# Side-chain replacements in a nanobody against a DUF411 protein

The starting design was a nanobody of 121 residues, modelled against a DUF411 domain-containing protein from Alphaproteobacteria.

Target sequence: MQIDRRAVLVAIGAAVAIGGRGRAEDKPLVTVYKDPSCDCCDAWIGHIEGAGFPTKVVQTAGMSELKFNLRVPYTVRACHTAIVADYLVEGHVPAEAIVRLLAEKPVLKGGLAVPGMPVGSPGMEMPGTAPEEYDVLLFGDGEPRRFMRFRGGERI

Starting nanobody: QVQLVESGGGSVQAGGSLRLSCAASGVTSSISDMGWFRQAPGKQREFVAAIIVRSGITYYADSVKGRFTITRDNAKNTMYLQMDSLKPEDTAVYYCNAEAWDSGGGLYHYWGQGTQVTVSS

Computed backbone of the complex, before any changes:
């Protein structure tokens, strides 16, 4: 890089590597466990990557066993299960909720869930169909409780 | 499409035993796990026990560990719940459940009609 005034004053000054490195350290890896045939899981992963999270995908036919072993409560189960910074993320959780979770850093053995597959949640967009309202639940410290509420991809 | 039919409910005195059965029919090859849930009047439906079809590994709610045993007969696609040392607190409608994954990766729950278990003191 030259001592380009624009690159020095606007980009960094001297810039640069901050962006790339900062992004890697700003958002932790999201490890996603999914059934090989889950297309809506893949769509959700796209939303998470679009929000700047690096992802790792682990395909398994043993999703039910995984959820029991990770202690995902039956009442909050969805199609896929992810792990981020030692928190669980169950189902079509909006990236905004994950960002808030990681900022708050609650002390618990659990995480966030969107039970089922609500229409309009990230990865469940259905053209021509009105999006559902749904809760993002926090679990792992007592009974699951509302953490945030959304209509489709928008917080309400 | 999975159909579940429960049987074996009834009335018993505290300390007694009952055995529930849940027969699965239809597209049973898609079932990943089967389980029992119960709902007492005025309460939420709660998990009781589950068995993973592929591995045979079992899971129990804390309130029933050591008293209830879940088993499955793979050849008959039938799940059983042996309930021993029954308490009045076990009084509820018991529901059979199956979780199944479709070809698109969606998770589906199938429920039986429920069977009443009444434990009198």
């Amino acid at each position: 890089m030259q001592i380009d005034r624009r690159a020095v004053l606007v980009a960094i000054g001297a810039a640069v590597a901050i962006g790339g490195r900062g992004r890697a350290e700003d958002k932790p890896l999201v490890t996603v466990y999914k059934d090989p045939s889950c297309d809506c899981c893949d769509a959700w992963i796209g939303h998470i990557e679009g929000a700047g999270f690096p992802t790792k995908v682990v395909q398994t036919a043993g999703m039910s066993e995984l959820k029991f072993n990770l202690r995902v409560p039956y009442t909050v189960r969805a199609c896929h299960t992810a792990i981020v910074a030692d928190y669980l993320v169950e189902g079509h959780v909006p990236a905004e909720a994950i960002v808030r979770l990681l900022a708050e850093k609650p002390v618990l053995k659990g995480g966030l869930a969107v039970p089922g597959m609500p229409v309009g949640s990230p990865g469940m967009e259905m053209p021509g169909t009105a999006p559902e309202e749904y809760d993002v639940l926090l679990f792992g410290d007592g009974e699951p409780r509302r953490f945030m509420r959304f209509r489709g991809g928008e917080r309400i | 499409q999975v159909q579940l039919v429960e049987s074996g409910g009834g009335s018993v005195q505290a300390g007694g035993s009952l055995r529930l059965s849940c027969a699965a029919s239809g597209v049973t090859s898609s079932i990943s796990d089967m389980g029992w849930f119960r709902q007492a009047p005025g309460k939420q439906r709660e998990f009781v026990a589950a068995i993973i079809v592929r591995s045979g590994i079992t899971y129990y709610a804390d309130s029933v560990k050591g008293r209830f045993t879940i088993t499955r007969d793979n050849a008959k696609n039938t799940m059983y719940l042996q309930m021993d040392s029954l308490k009045p607190e076990d009084t509820a409608v018991y529901y059979c459940n199956a979780e199944a994954w479709d070809s698109g990766g969606g998770l589906y729950h199938y429920w039986g009609q429920g069977t009443q278990v009444t434990v009198s003191s």

Residues are numbered sequentially along each chain, without an antibody numbering scheme. Nothing was tested at the bench: all structures and binding effects are model predictions.

The nanobody lay across two short helical stretches of the target and their neighboring loops. Binder S32 and D33 in CDR1 hydrogen-bonded to target S64, while framework F47 and CDR2 residues A50, I52 and Y59 gathered around target F68. Binder F37, N97, E99 and H109 met target Y74, and the rest of CDR3 reached toward the loops carrying target D39, A78 and C79.

## G104→T

Binder G104, in CDR3, formed a backbone-to-backbone hydrogen bond with target D39. With threonine in its place, predicted affinity was essentially unchanged, and the starting design remained the running best. The hydrogen bond survived, probably because it did not depend on a side chain.

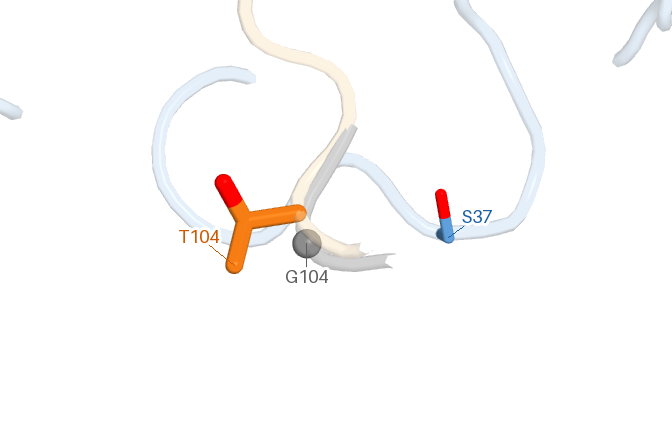
G104→T near target S37, with the old side chain in gray, the new one in orange and target residues in blue. Each close-up shows one of several predicted models, with close polar atoms joined by dashes; the text counts only contacts that most of the models share.

## R54→L and W101→H

Binder R54 in CDR2 grazed target G62, and W101 in CDR3 packed against target D35, M63 and C79. The variant with leucine and histidine was expected to be a weaker binder and was set aside. It could not be placed reliably on the target. A smaller, more polar ring may have covered M63 and C79 poorly, but losing the arginine could equally have mattered.

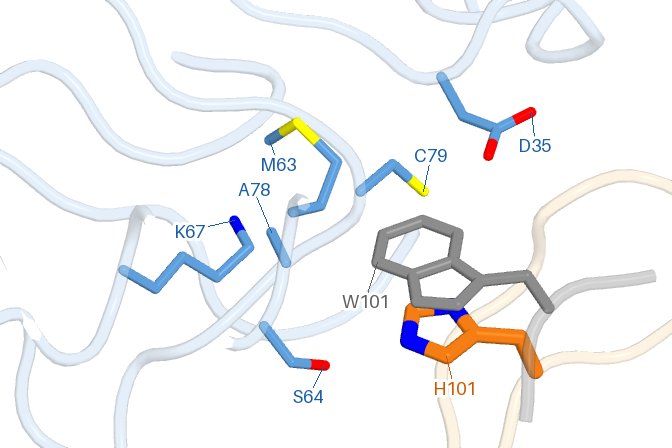
W101→H among target D35, M63, S64, K67, A78 and C79.

## R54→M and G105→T

Methionine replaced binder R54, near target G62, and threonine replaced G105, which lightly touched target S37, C38 and C79. This pair was inferior by the score and was dropped. Its binding geometry was uncertain. A branched side chain might have crowded the target loop, although the arginine had again been removed too.

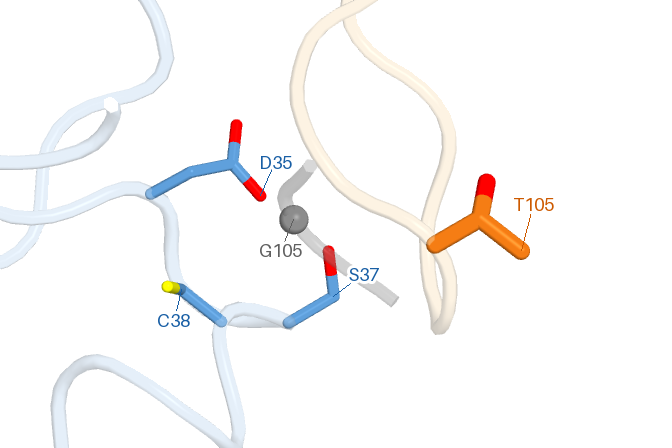
G105→T beside target D35, S37 and C38, with the variant laid onto the earlier design's pose.

## W101→Y

Binder W101, resting on target D35, M63 and C79, was changed alone to tyrosine. Predicted affinity was higher, and this variant became the running best.

Y101 made only light contact with target M63, S64, K67, A78 and C79, while binder L107 gained packing against target R77. The smaller ring may have let CDR3 settle more comfortably. Size alone need not be the explanation, since histidine had appeared here in an unfavorable pair.

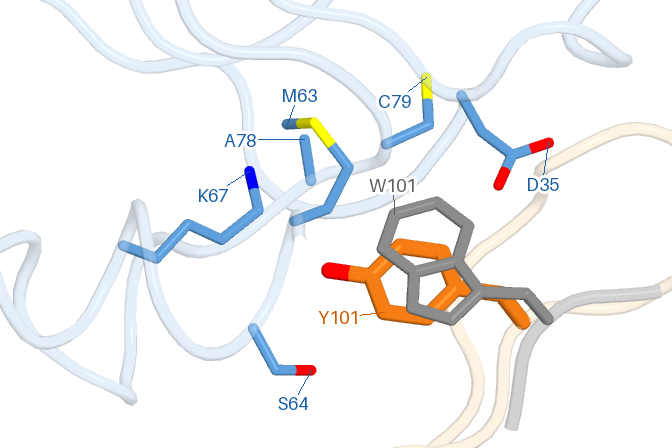
W101→Y with target D35, M63, S64, K67, A78 and C79.

## A50→G and G105→S

Binder A50 in CDR2 packed on target F68, and G105 skimmed target S37, C38 and C79. Glycine and serine at these positions left the design about level by the score, so neither was kept.

G50 had no steady contact, and S105 brushed target S37, C40 and M117. Binder F47 moved from target F68 to Y74, D33 gained a salt bridge with target R77, and S55 gained a hydrogen bond to target E65. At target S64, the hydrogen bond from S32 and the packing from D33 disappeared. Gains and losses apparently balanced.

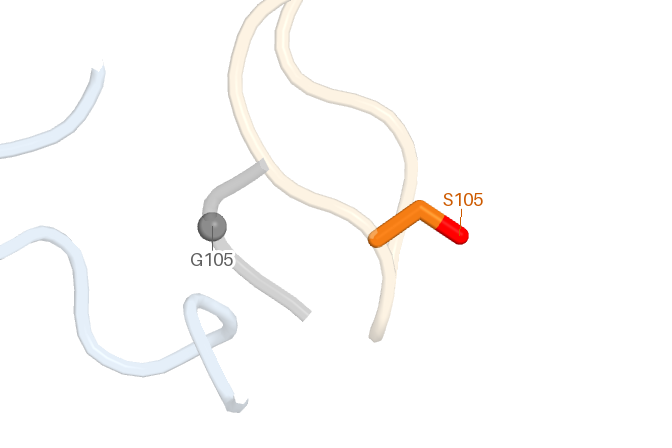
G105→S, with the old binder laid onto the new pose and no target residue close enough to be drawn.

## R54→W and S103→R

In the running best, binder R54 just reached target A61, and S103 in CDR3 just reached target S37. Introducing tryptophan and arginine lowered predicted affinity, and the pair was discarded. No dependable pose emerged. All three variants lacking R54 had fared poorly, which suggested a role for its charge, but each had carried a second replacement.

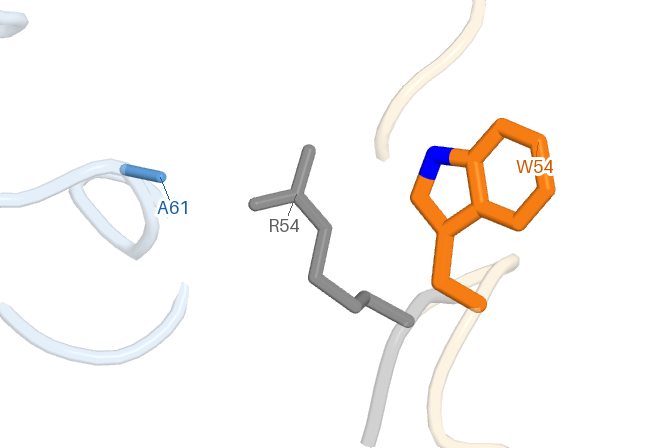
R54→W next to target A61.

## D33→G and I52→Y

Binder D33 hydrogen-bonded to target S64 and packed against it, while I52 lay on target S64, E65 and F68. With glycine and tyrosine, the nanobody was expected to be a much weaker binder, and the running best stood. The model could not settle on a complex. Glycine removed a hydrogen-bonding group, and tyrosine may have been too large for the space against the helix.

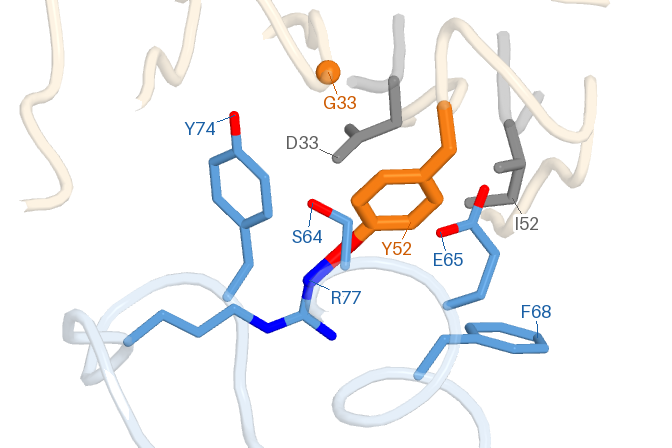
I52→Y and D33→G facing target S64, E65, F68, Y74 and R77.

## S55→F and G105→L

Binder S55 in CDR2 was in marginal contact with target E65, as was G105 with target S37, C38 and C79. Phenylalanine and leucine made the design far inferior by the score and were not retained. The pose was uncertain. Plausibly, a nonpolar ring was a poor neighbor for glutamate, or leucine needed more room than the loop offered.

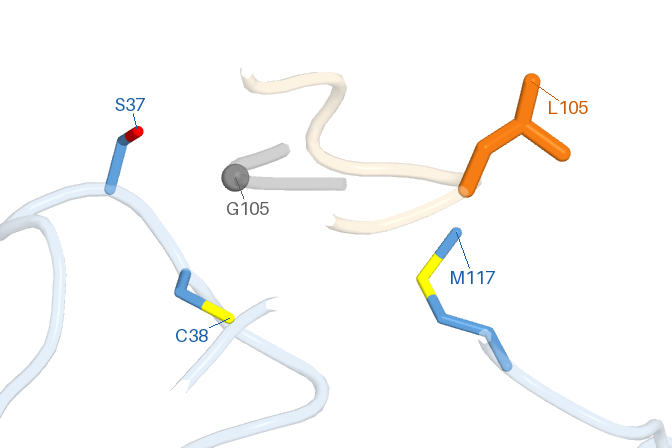
G105→L near target S37, C38 and M117, with the variant laid onto the earlier design's pose.

## D33→F and L107→W

Aromatic residues replaced binder D33, the partner of target S64, and L107 in CDR3, which packed on target R77 and A78. Predicted affinity was much lower, and both were abandoned. Without a trustworthy pose, the loss of a polar contact could not be distinguished from crowding by either ring.

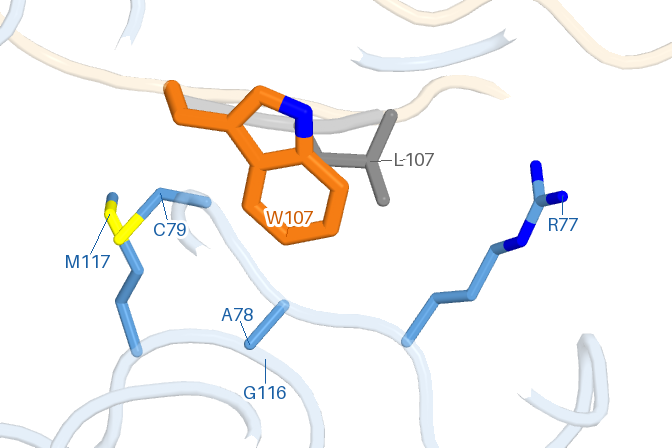
L107→W with target R77, A78, C79, G116 and M117.

## N97→I and L107→S

Binder N97 in CDR3 both packed against and hydrogen-bonded to target Y74, and L107 covered target R77 and A78. The isoleucine and serine variant was expected to be a far weaker binder and went no further. Its placement was unresolved. Isoleucine cannot offer a side-chain hydrogen bond, and serine has little nonpolar surface, so either could have undone a useful contact.

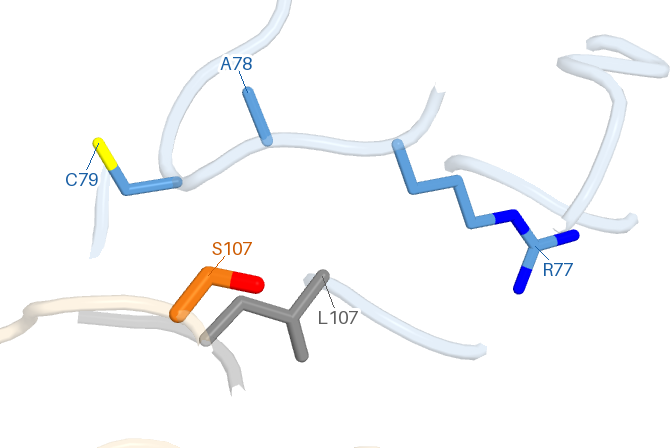
L107→S beside target R77, A78 and C79.

## G104→Y and Y108→L

By this stage binder G104 only brushed target S37, C38 and D39, and Y108 in CDR3 brushed target M117. Tyrosine and leucine produced no appreciable change in predicted affinity, leaving the running best in place. Y104 kept the same light contacts, and L108 had no steady partner. Position 104 seemed to have room for a large side chain.

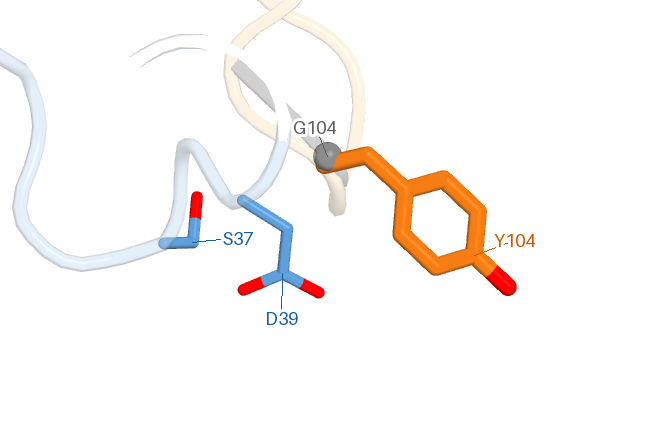
G104→Y near target S37 and D39.

## D33→Q and Y59→H

Binder D33 was bonded to target S64, while Y59 in CDR2 packed on target F68 and N69 and hydrogen-bonded to N69. The combination of glutamine and histidine was markedly inferior by the score and was rejected. It yielded no reliable pose. Both new residues could form hydrogen bonds, so the aspartate's charge and length, or the tyrosine's reach, may have mattered more than polarity alone.

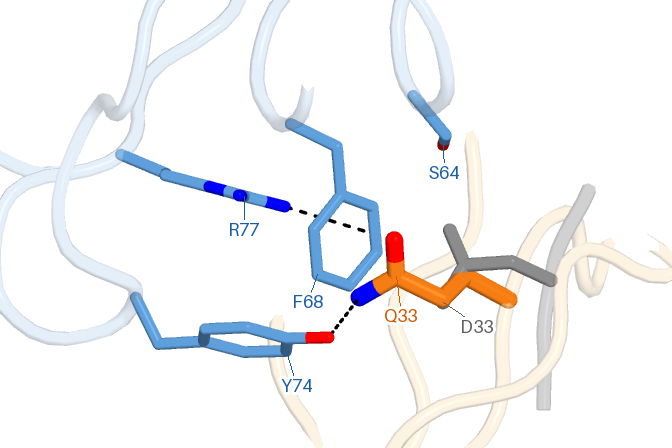
D33→Q with target S64, F68, Y74 and R77.

## S55→R and D102→E

Binder S55 lay at the edge of target E65, and D102 in CDR3 had no steady contact. With arginine and glutamate, the design was expected to bind about as well as before, and the pair was not adopted.

R55 formed a salt bridge with E65, E102 found no partner, and binder S32 lost its hydrogen bond to target S64. That loss, or the cost of shedding water from the paired charges, may have offset the bridge.

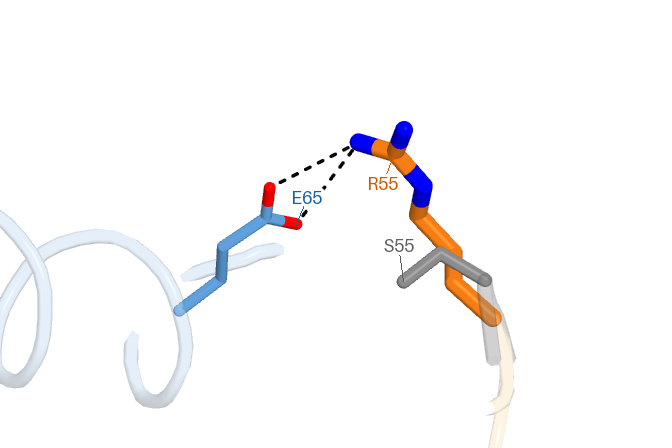
S55→R opposite target E65.

## E99→L and G106→P

In CDR3, binder E99 packed on target Y74 and formed a salt bridge with target R77, while G106 grazed target M117. Leucine and proline gave a much higher predicted affinity, making this the new running best.

L99 packed against both Y74 and R77, and P106 against target C40, M117 and M124. Binder D33 now formed the salt bridge with R77 and packed on Y74, which also gained a hydrogen bond from the backbone of binder G35. The S32 hydrogen bond and D33 packing at target S64 were lost, as was the packing of binder F47 on target F68.

Leucine probably suited the tyrosine ring and the arginine's hydrocarbon stem, with D33 taking over the charge pairing. Proline added nonpolar contact too, so the gain could not be assigned to either alone.

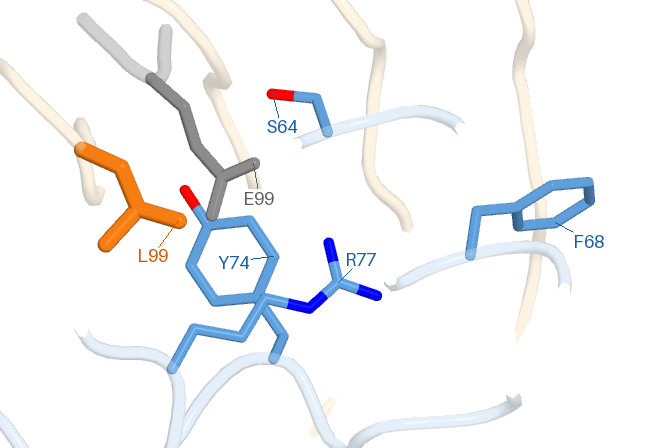
E99→L among target S64, F68, Y74 and R77.

## L107→I

Binder L107, now packed on target A78 and C79, was exchanged for its isomer. The variant was expected to be a much weaker binder, so leucine stayed.

I107 touched A78 but no longer packed on C79, and binder P106 lost its packing on target C40. Isoleucine branches closer to the backbone, which may have shortened its reach and disturbed its neighbor. A need for leucine's particular shape would also fit the earlier pairs containing tryptophan or serine here.

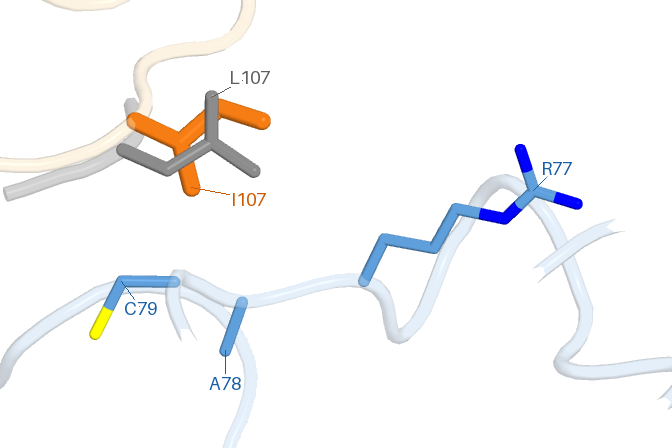
L107→I against target R77, A78 and C79.

## G104→R and P106→G

The backbone of binder G104 now hydrogen-bonded to target S37, and P106 packed on target C40, M117 and M124. With arginine at 104 and glycine restored at 106, the design was superior by the score and became the running best.

R104 made a backbone-to-backbone hydrogen bond with target D39, while G106 only skimmed target C40, C79 and M117. No salt bridge to D39 appeared, and the contacts did not clearly explain the gain. Proline was evidently dispensable in this setting.

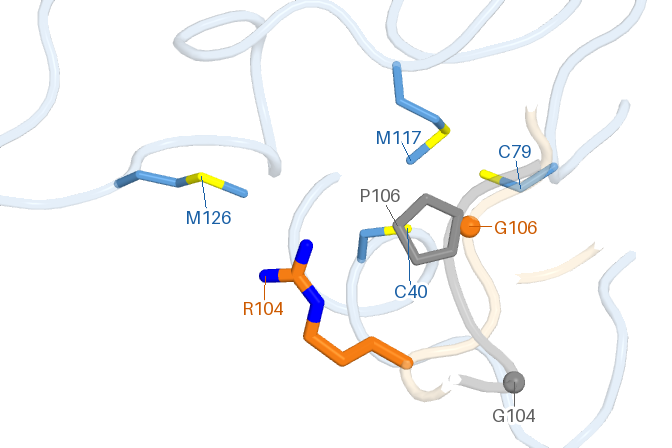
G104→R and P106→G with target C40, C79, M117 and M126, the old binder being laid onto the new pose.

## What the target asks of a binder

That last variant was the best overall. It carried E99→L, W101→Y and G104→R, had a confidently modelled interface, and was expected to be a far stronger binder than the starting design.

Final nanobody: QVQLVESGGGSVQAGGSLRLSCAASGVTSSISDMGWFRQAPGKQREFVAAIIVRSGITYYADSVKGRFTITRDNAKNTMYLQMDSLKPEDTAVYYCNALAYDSRGGLYHYWGQGTQVTVSS

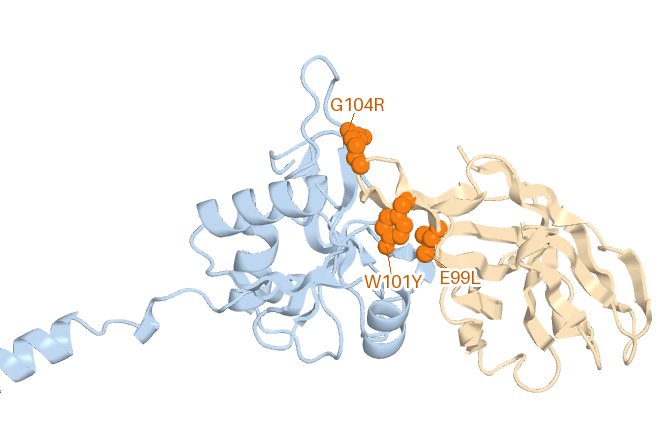
The final complex, with the target in pale blue, the binder in pale orange and the side chains that differ from the start as orange spheres.

The predictions favored an interface centered on target Y74 and R77. Binder F37, A50, L99 and H109 packed around the tyrosine, while N97 and the backbone of G35 supplied hydrogen bonds. Nonpolar leucine at 99 worked alongside acidic D33, which paired with R77 and hydrogen-bonded to target S64.

On the adjoining helix, target F68 was covered by the aliphatic I52 and I57 and the aromatic Y59 of the binder, and target E65 was met by basic R54 and polar S55. In CDR3, the predictions preferred tyrosine to tryptophan at 101, and strongly preferred leucine to isoleucine at 107, against target A78 and C79. Position 104 bonded through its backbone and accepted varied side chains.

The clearest thing to avoid was reshaping L107. Replacing D33 or R54, or putting anything larger than serine at 105, also accompanied lower predicted affinity, as did the replacements tried at I52, Y59 and N97, though all of these were tried only in pairs.